The starting design was a nanobody of 122 residues, set against the endoribonuclease YoeB from Ligilactobacillus. Every structure and binding outcome here was computed, and none was measured. Residues are numbered sequentially along each chain, not by an antibody scheme.

The target sequence: MKLNVTFTTNAWNQMTEVIRTDKRMAKQVIKLIDDTVRNPFSGLGKPEPLKMELQGFWSKRVDKKNRMVYRVTSEAIEIIAIKGHYE

The starting nanobody: QVQLVESGGGLVQAGASLRLSCAASGSIYSYPFYAMGWYRQAPGKQRELVAAIISPVNVINYADSVKGRFTISRDRAKNMVYLQMNSLKPEDTAVYYCNFHRIDDAEEKDSWGQGTQVTVSS

Co-folded model of the target and the binder:
């Protein structure tokens, strides 16, 4: 089964900033997204379901400070955020 | 740091309405993904989720016991979250807590208010 990849506007803005300012992080995020299409709930980045009121969302670790937060639908892997803070 | 202050609790008769408010510190907007909501805890029971709004996606979750009676809402300009509680029952009696749940430094973290008492008499 092949899932599309979608970005929220927020996640896309984060991704474009990371591409401009941090090539290493950009490569890591791309690697995680590629893996997530094949392995939505396993694989790279220590995938974890989020807890409490955030149930239904998943994360994979990008680095020490950041997780890629995503949701899996019947049609897509929806990327919600890739950095922990805007600043 | 995020600080949360609840208000609007009180003693009411069964069938009445109350509106709870939660004022949050302005730092919540530095998080690109989070939930804000309400939990409650009755004496001798565990704290339970009542309602939550997840940002930036449009997801609102309610406990089954309050669906159709309670409505959560948010005023982003005022940095406020509200819980409209209609058709109150004695079983809704509890301390109600505002909650801010987010990911910070790759860890899930919570901030809690001090709570506001809601008492519903028969």
């Amino acid at each position: 089964m092949k899932l599309n990849v979608t970005f929220t506007t927020n996640a896309w803005n984060q991704m474009t900033e990371v591409i401009r300012t941090d090539k290493r992080m950009a490569k890591q995020v791309i690697k995680l997204i590629d893996d997530t299409v094949r392995n939505p709930f396993s694989g790279l980045g220590k995938p974890e379901p989020l807890k409490m009121e955030l149930q239904g969302f998943w994360s994979k670790r990008v680095d020490k400070k950041n997780r890629m937060v995503y949701r899996v639908t019947s049609e897509a892997i929806e990327i919600i955020a890739i950095k922990g803070h805007y600043e | 740091q995020v600080q949360l202050v609840e208000s609007g609790g009180g003693l009411v008769q069964a069938g009445a309405s109350l509106r709870l408010s939660c004022a949050a510190s302005g730092s919540i907007y530095s998080y690109p993904f989070y939930a804000m909501g309400w939990y409650r805890q009755a004496p001798g029971k565990q704290r339970e989720l009542v309602a939550a709004i997840i940002s930036p996606v449009n997801v609102i979750n309610y406990a089954d016991s309050v669906k159709g009676r309670f409505t959560i809402s948010r005023d982003r300009a005022k940095n406020m979250v509200y819980l409209q509680m209609n058709s109150l029952k004695p079983e809704d009696t509890a301390v109600y807590y505002c909650n801010f749940h987010r990911i910070d430094d790759a860890e899930e973290k919570d901030s809690w208010g001090q709570g506001t008492q809601v008492t519903v008499s028969s």

The binder's CDR1 lay along the target's C-terminal tail, G84 to Y86, and set F33 into a hydrophobic patch formed by the target's L50, L54, F57, V69 and I80. CDR2 covered part of that patch too. The binder's framework Y39 hydrogen-bonded to the target's E53, while CDR3 reached the target's basic R61, K65 and R67.

We began with two CDR1 mutations, Y29->F and P32->S. Y29 had grazed the target's Y86, and P32 had packed against the target's Q14, A81 and tail. The predicted verdict was an impaired binder. The variant could not be placed with confidence, so we had no contacts to tell us which mutation mattered.

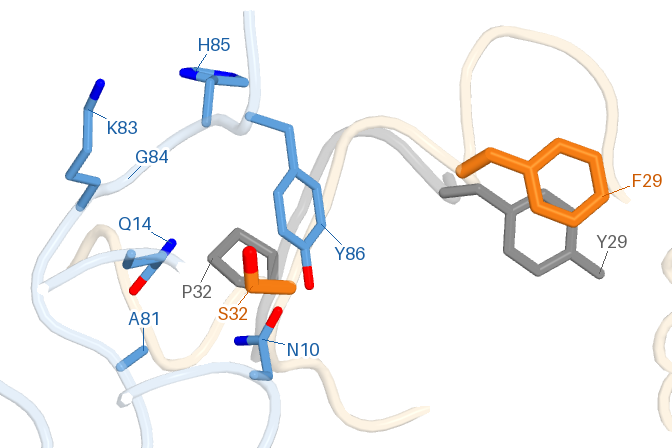
P32->S and Y29->F laid onto the parent's pose near the target's Q14 and G84 to Y86, with old side chains gray, new ones orange and target residues blue. Each close-up shows one of several predicted models, with close polar atoms joined by dashes; the text counts only contacts that most of the models share.

Round two combined S30->D, I54->L and D105->T. S30 had made a backbone hydrogen bond with the target's Y86, the binder's I54 had rested on the target's L54 and F57, and D105 had brushed the target's K64 and K65. With these changes, predicted affinity fell steeply. No reliable pose emerged, and the cause stayed open.

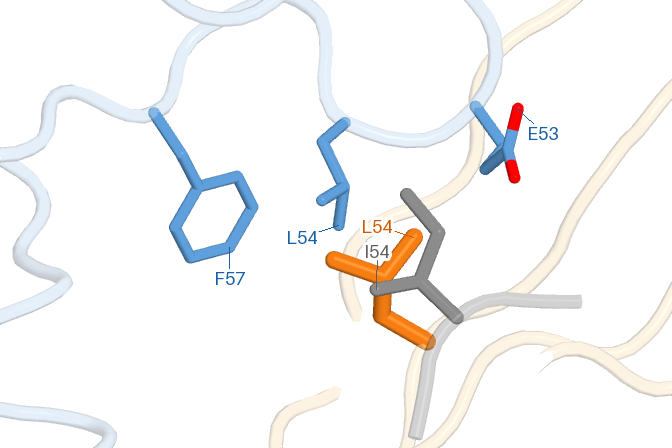
The binder's I54->L beside the target's E53, L54 and F57.

Round three brought F33->T, D105->S and A106->V. F33 had filled the hydrophobic patch, D105 had been peripheral, and A106 had packed on the target's K65, its backbone bonding to the target's R61 and R67. The modelled interaction was undermined. The pose shifted: T33 hydrogen-bonded to the target's N10 and kept only I80 of the patch, while S105 and V106 ended up by the target's tail. Threonine was probably too small and polar to replace the ring, though the other mutations may have contributed.

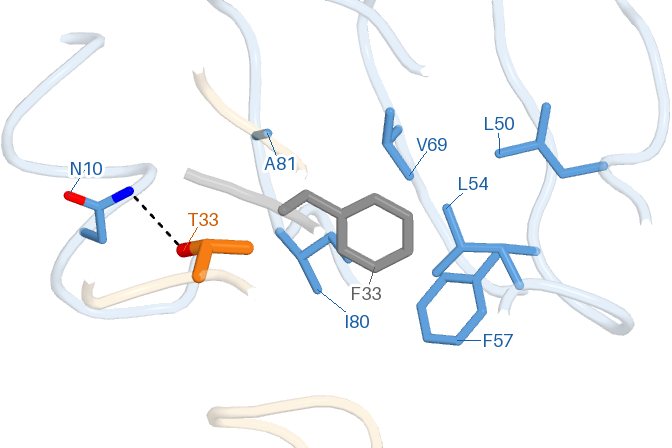
F33->T among the target's N10, L50, L54, F57, V69 and I80.

Round four paired F33->S, again at the patch, with A52->Y, where the binder's alanine had only just reached the target's E53. Binding-wise, the variant was predicted to be badly impaired, and it had no trustworthy pose. Serine may have left the patch uncovered, or tyrosine may have crowded the interface.

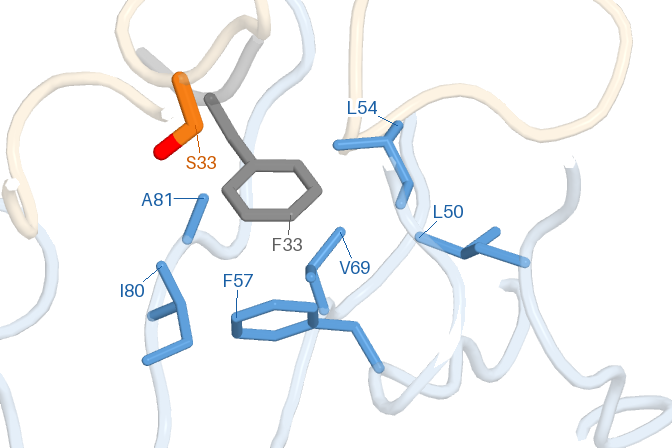
F33->S laid onto the parent's pose, facing the target's L50, L54, F57, V69 and I80.

In round five we had Y31->R, P56->A and D105->N. Y31 had leaned on the target's H85, P56 on the target's I80, and D105 had lain near the target's lysines. Together, the mutations greatly weakened predicted binding. The model found no convincing placement. Adding positive charge and removing negative charge beside a basic surface could have hurt, as could lost packing.

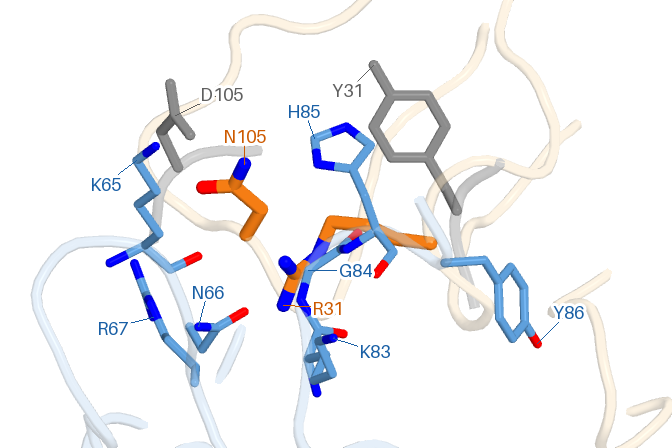
Y31->R and D105->N laid onto the parent's pose near the target's K65, R67 and H85.

Round six made one mutation, Y31->L, replacing the ring that had packed on the target's H85. The computed verdict was a poorer binder, again without a dependable pose. Here the loss belonged to one position. Perhaps a flat tyrosine suited the histidine better than a branched leucine did.

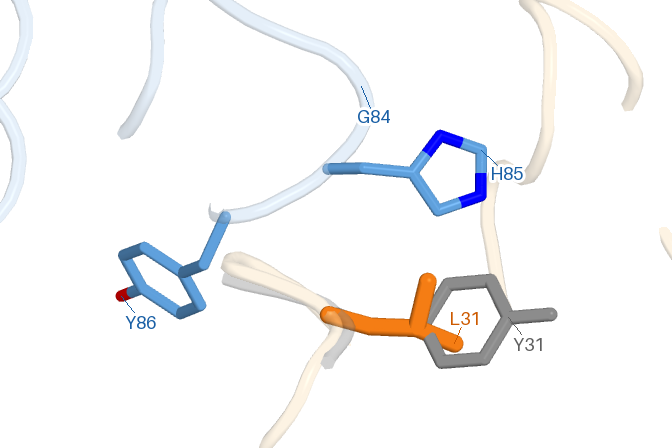
Y31->L beside the target's G84, H85 and Y86.

Round seven joined P32->G to I54->T. The proline had sat against the target's Q14, A81 and tail, and the isoleucine against the target's L54 and F57. Through this pair, predicted affinity rose, and the variant became the parent. The backbone of G32 hydrogen-bonded to the target's N10, T54 kept the isoleucine's packing partners, and the binder's N61 gained a bond to the backbone of the target's Q55. Some packing on the target's L50 and L54 was lost elsewhere. Removing proline frees a backbone NH and loosens a loop, which may have helped, but neither mutation was tried alone.

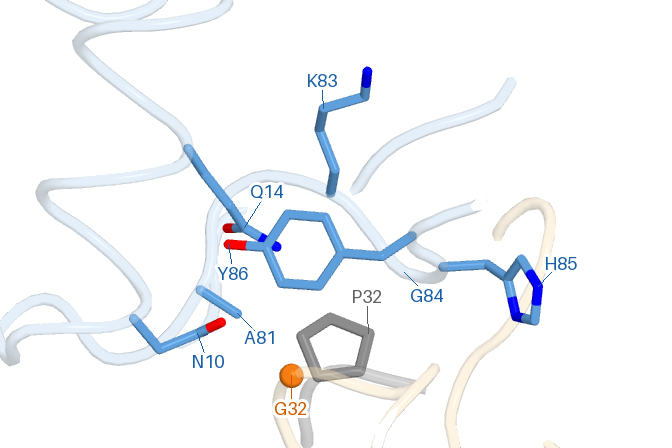
P32->G near the target's N10, Q14, A81 and K83 to Y86.

Round eight was A106->G. In the new parent, the alanine had packed on the target's K65 and made backbone hydrogen bonds with that lysine and the target's R67. The modelled interaction was reinforced, and we carried the glycine forward. G106 gave up the packing, kept those bonds and added one to the target's R61. Without the methyl group, the backbone could probably fit more closely among the basic residues.

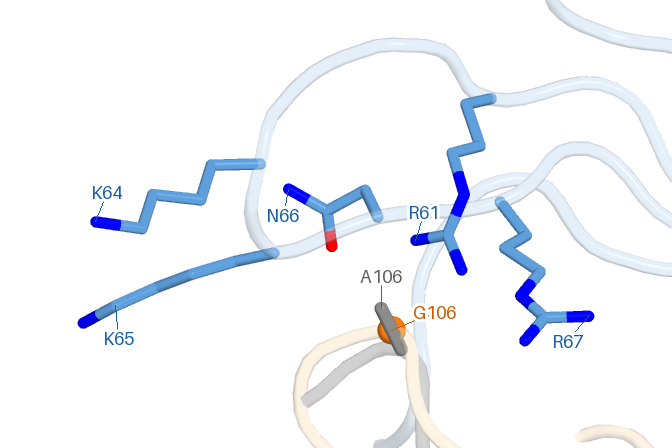
A106->G beside the target's R61, K65 and R67.

Round nine combined N61->A with D105->N. The binder's N61 had bonded to the backbone of the target's Q55, and D105 had still only skirted the target's K64 and K65. In predicted binding, this variant was far poorer. A61 had no lasting contact, N105 stayed marginal, and T54 came off the patch, although other binder residues regained packing there. The missing hydrogen bond or the missing negative charge near the lysines could have been responsible.

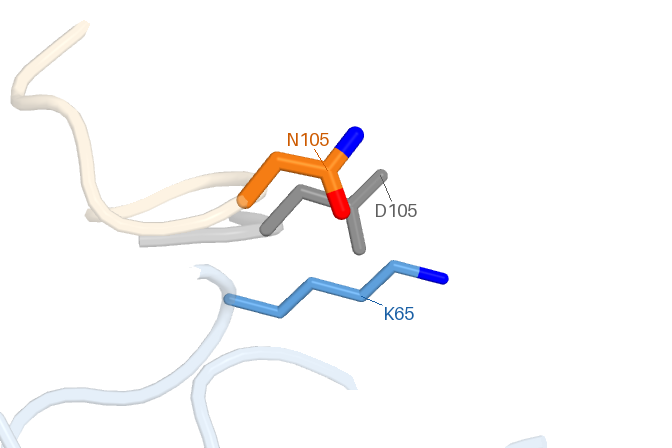
D105->N beside the target's K65.

Round ten tried G106->T, at the glycine whose backbone had engaged the target's R61, K65 and R67. The mutation sharply weakened computed binding. T106 held no steady contact, and the binder's D104 lost a hydrogen bond to the target's H85. Glycine had now beaten both alanine and threonine, suggesting that this turn had little room for a side chain or needed glycine's flexibility.

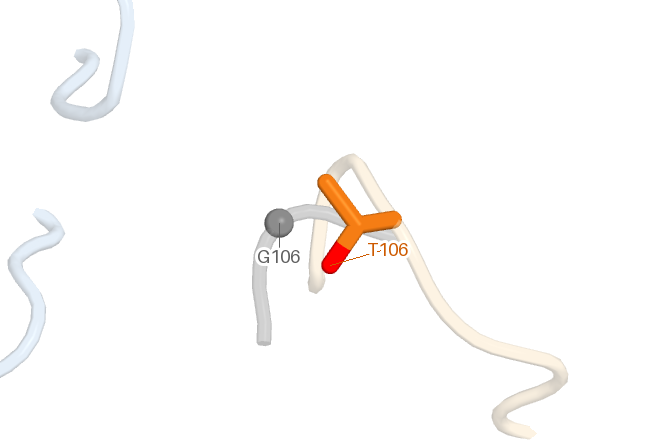
G106->T with the parent laid onto the variant's pose, and no target residue near enough to be drawn.

Round eleven brought Y31->G, T54->V and D104->Y. Y31 and D104 had both met the target's H85, by packing and by a hydrogen bond respectively, and T54 had touched the target's L54 and F57. The predicted verdict was a much impaired binder. Y104 packed on H85 and bonded to the backbone of the target's G84, and V54 kept the threonine's partners, but G31 scarcely reached the target's N10. The binder's S30, G32 and G106 each lost a backbone hydrogen bond. The new ring apparently could not make up for these disturbances.

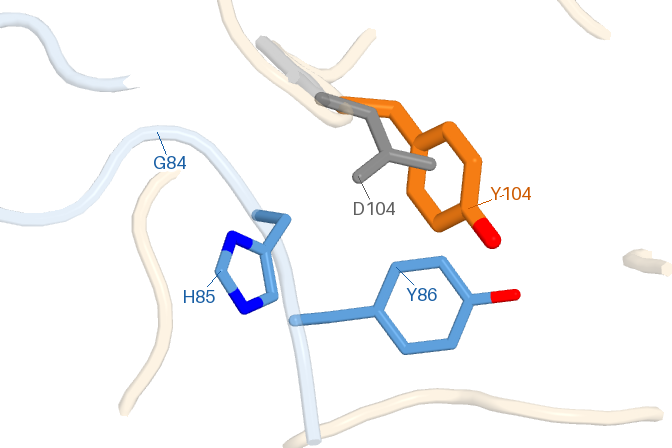
D104->Y beside the target's G84, H85 and Y86.

Round twelve combined Y31->H, D105->W and D110->V. Y31 had rested on the target's H85, D105 had been near the target's lysines, and D110 had sat close to the like charge of the target's E53. With these mutations, predicted affinity fell. W105 packed on the target's K65 and H85, but H31 and V110 made no steady contact, and the bonds from the binder's G32 and D104 disappeared. Any relief of charge repulsion seems to have been outweighed.

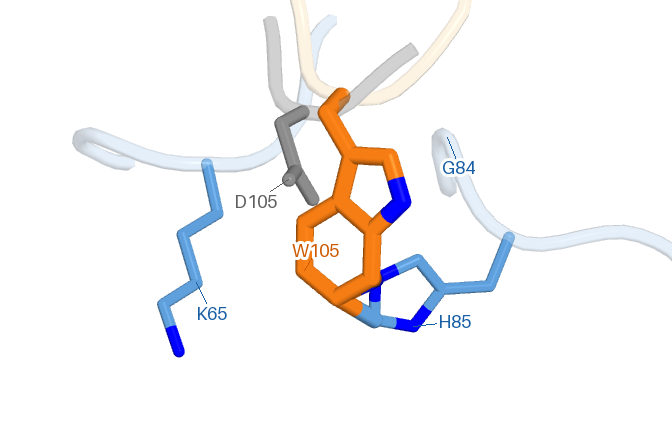
D105->W near the target's K65, G84 and H85.

Round thirteen was E107->D, at a binder glutamate that had formed a salt bridge with the target's R61. The modelled interaction suffered. D107 only grazed the target's R61 and R67, and added packing elsewhere did not compensate. The charge was the same, so the shorter reach was the likely problem.

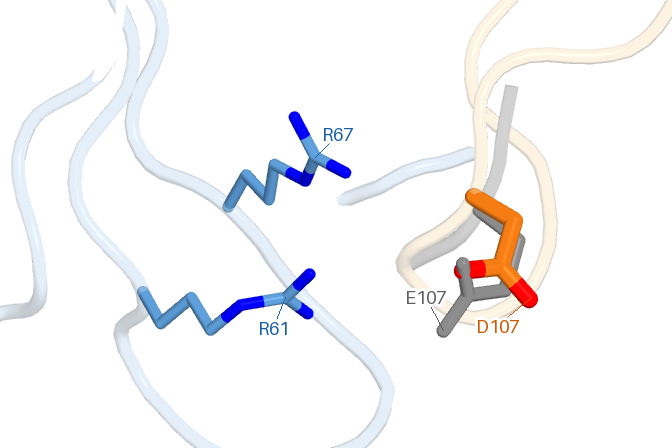
E107->D facing the target's R61 and R67.

Round fourteen put together Y31->H, T54->F and H101->A. The tyrosine had packed on the target's H85, the threonine on the target's L54 and F57, and the histidine on the target's E53 and L54. Binding was predicted to be severely impaired, and no pose was credible. Crowding by phenylalanine and a gap left by alanine were both plausible, but we could not separate the three effects.

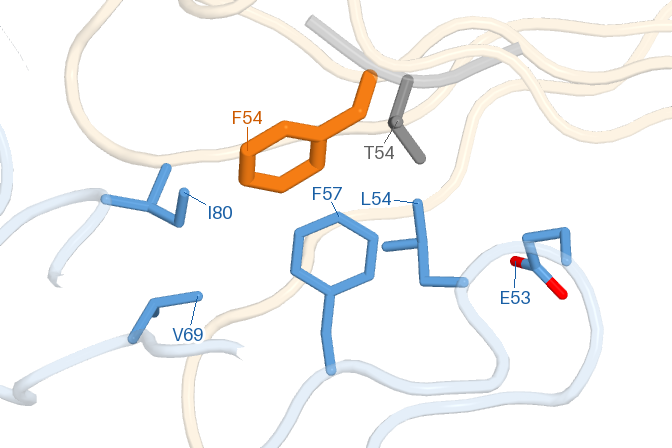
The binder's T54->F near the target's E53, L54, F57, V69 and I80.

Round fifteen brought Y29->D, G32->S and V57->L. Y29 had made no persistent contact, G32 had bonded through its backbone to the target's N10, and the binder's V57 had packed on the target's F57 and I80. These mutations strengthened predicted binding, and the variant became the parent. S32 hydrogen-bonded to the target's Q14 and to the backbone of K83, G84 and H85, and packed on the tail. L57 kept the valine's partners, while D29 just touched the target's Y86. The binder's S30 gained a bond to the target's H85, though T54 loosened and N61 lost its bond. A small hydroxyl probably suited the tail's exposed backbone. Yet S32 had also appeared in the weaker variant of round one, so any benefit may have depended on the accompanying mutations.

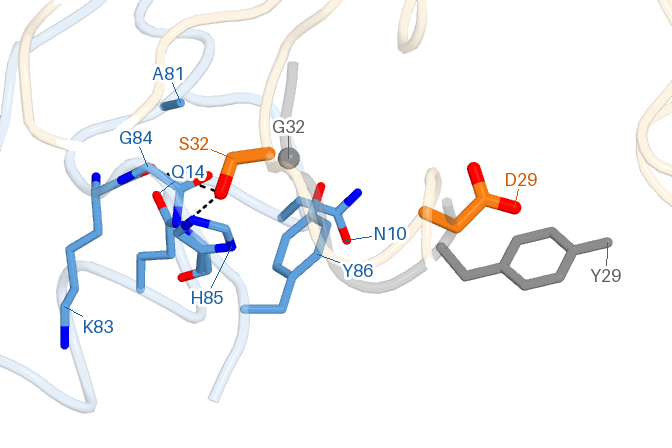
G32->S and Y29->D near the target's N10, Q14 and K83 to Y86.

Round sixteen combined S30->K, A52->K and V59->M. In this parent, S30 had made backbone bonds with the target's H85 and Y86, A52 had packed on the target's E53, and V59 on the target's F57. The computed verdict was a far weaker binder. K52 bonded to the backbone of the target's M52 and E53, M59 kept the valine's contact, and K30 held on to the target's Y86. But the binder's positions 30 and 32 both lost bonds to H85. The long lysines may have nudged CDR1 out of its close fit.

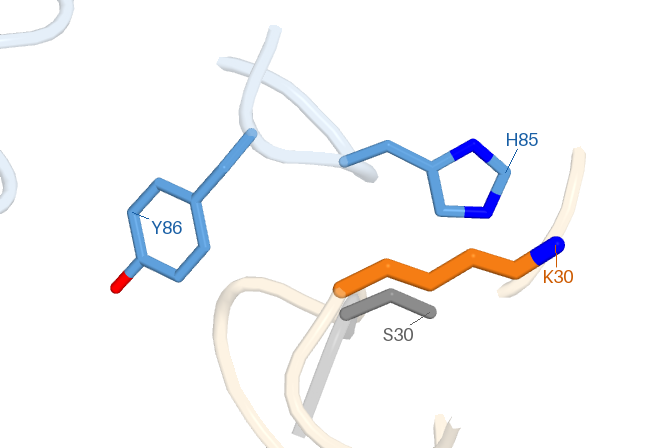
S30->K beside the target's H85 and Y86.

Round seventeen was Y31->F, T54->V and L57->I. Y31 had lain on the target's H85, T54 had by now only skimmed the target's E53, L54 and F57, and L57 had packed on the target's F57 and I80. With these substitutions, predicted affinity dropped a long way. All three new residues packed on the target, and new bonds formed to its N10 and E53. However, S30 and S32 lost hydrogen bonds to the tail. Even conservative changes had apparently upset that fit, though we could not say which one did.

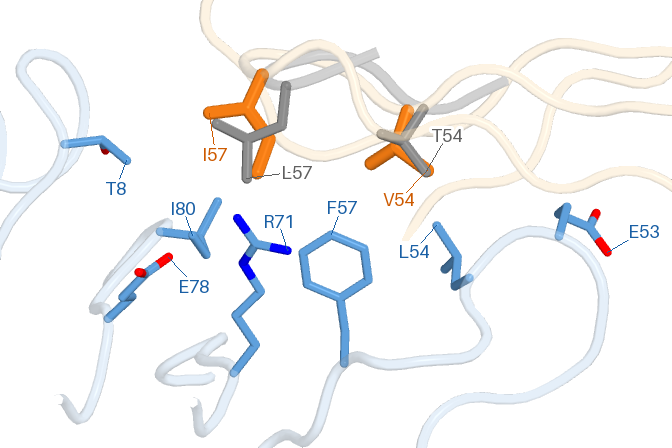
The binder's L57->I and T54->V near the target's L54, F57 and I80.

The best design was therefore the one from round fifteen, carrying Y29->D, P32->S, I54->T, V57->L and A106->G relative to the start. It was predicted to bind far better than the starting nanobody, with a confidently modelled interface.

Its sequence: QVQLVESGGGLVQAGASLRLSCAASGSIDSYSFYAMGWYRQAPGKQRELVAAITSPLNVINYADSVKGRFTISRDRAKNMVYLQMNSLKPEDTAVYYCNFHRIDDGEEKDSWGQGTQVTVSS

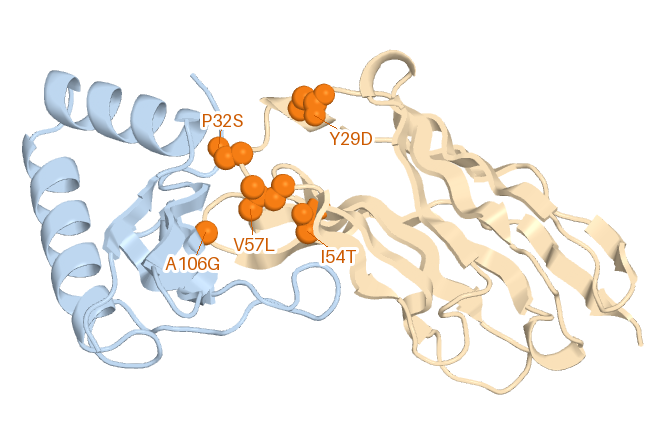
The whole final complex, with the target pale blue, the binder pale orange and side chains that differ from the start as orange spheres.

So what did this target want from a binder? Along its tail, the predictions favored backbone hydrogen bonds from binder position 30, tyrosine at 31 and, in the final setting, a small hydroxyl at 32, with D104 also reaching the target's H85. Over its hydrophobic patch, they favored keeping the binder's aromatic F33, flanked by the nonpolar P56, L57 and V59, while Y39 and H101 met the target's E53. At its basic surface, they favored glycine at binder position 106 and the reach of glutamate at 107.

The predictions argued most directly against leucine at binder position 31, a side chain at 106 and a shorter acid at 107. Less directly, since other mutations came along, they discouraged small polar residues at 33, bulk at 52 and giving up the aspartate at 105. Extra contacts elsewhere did not rescue variants that lost their hydrogen bonds to the target's tail.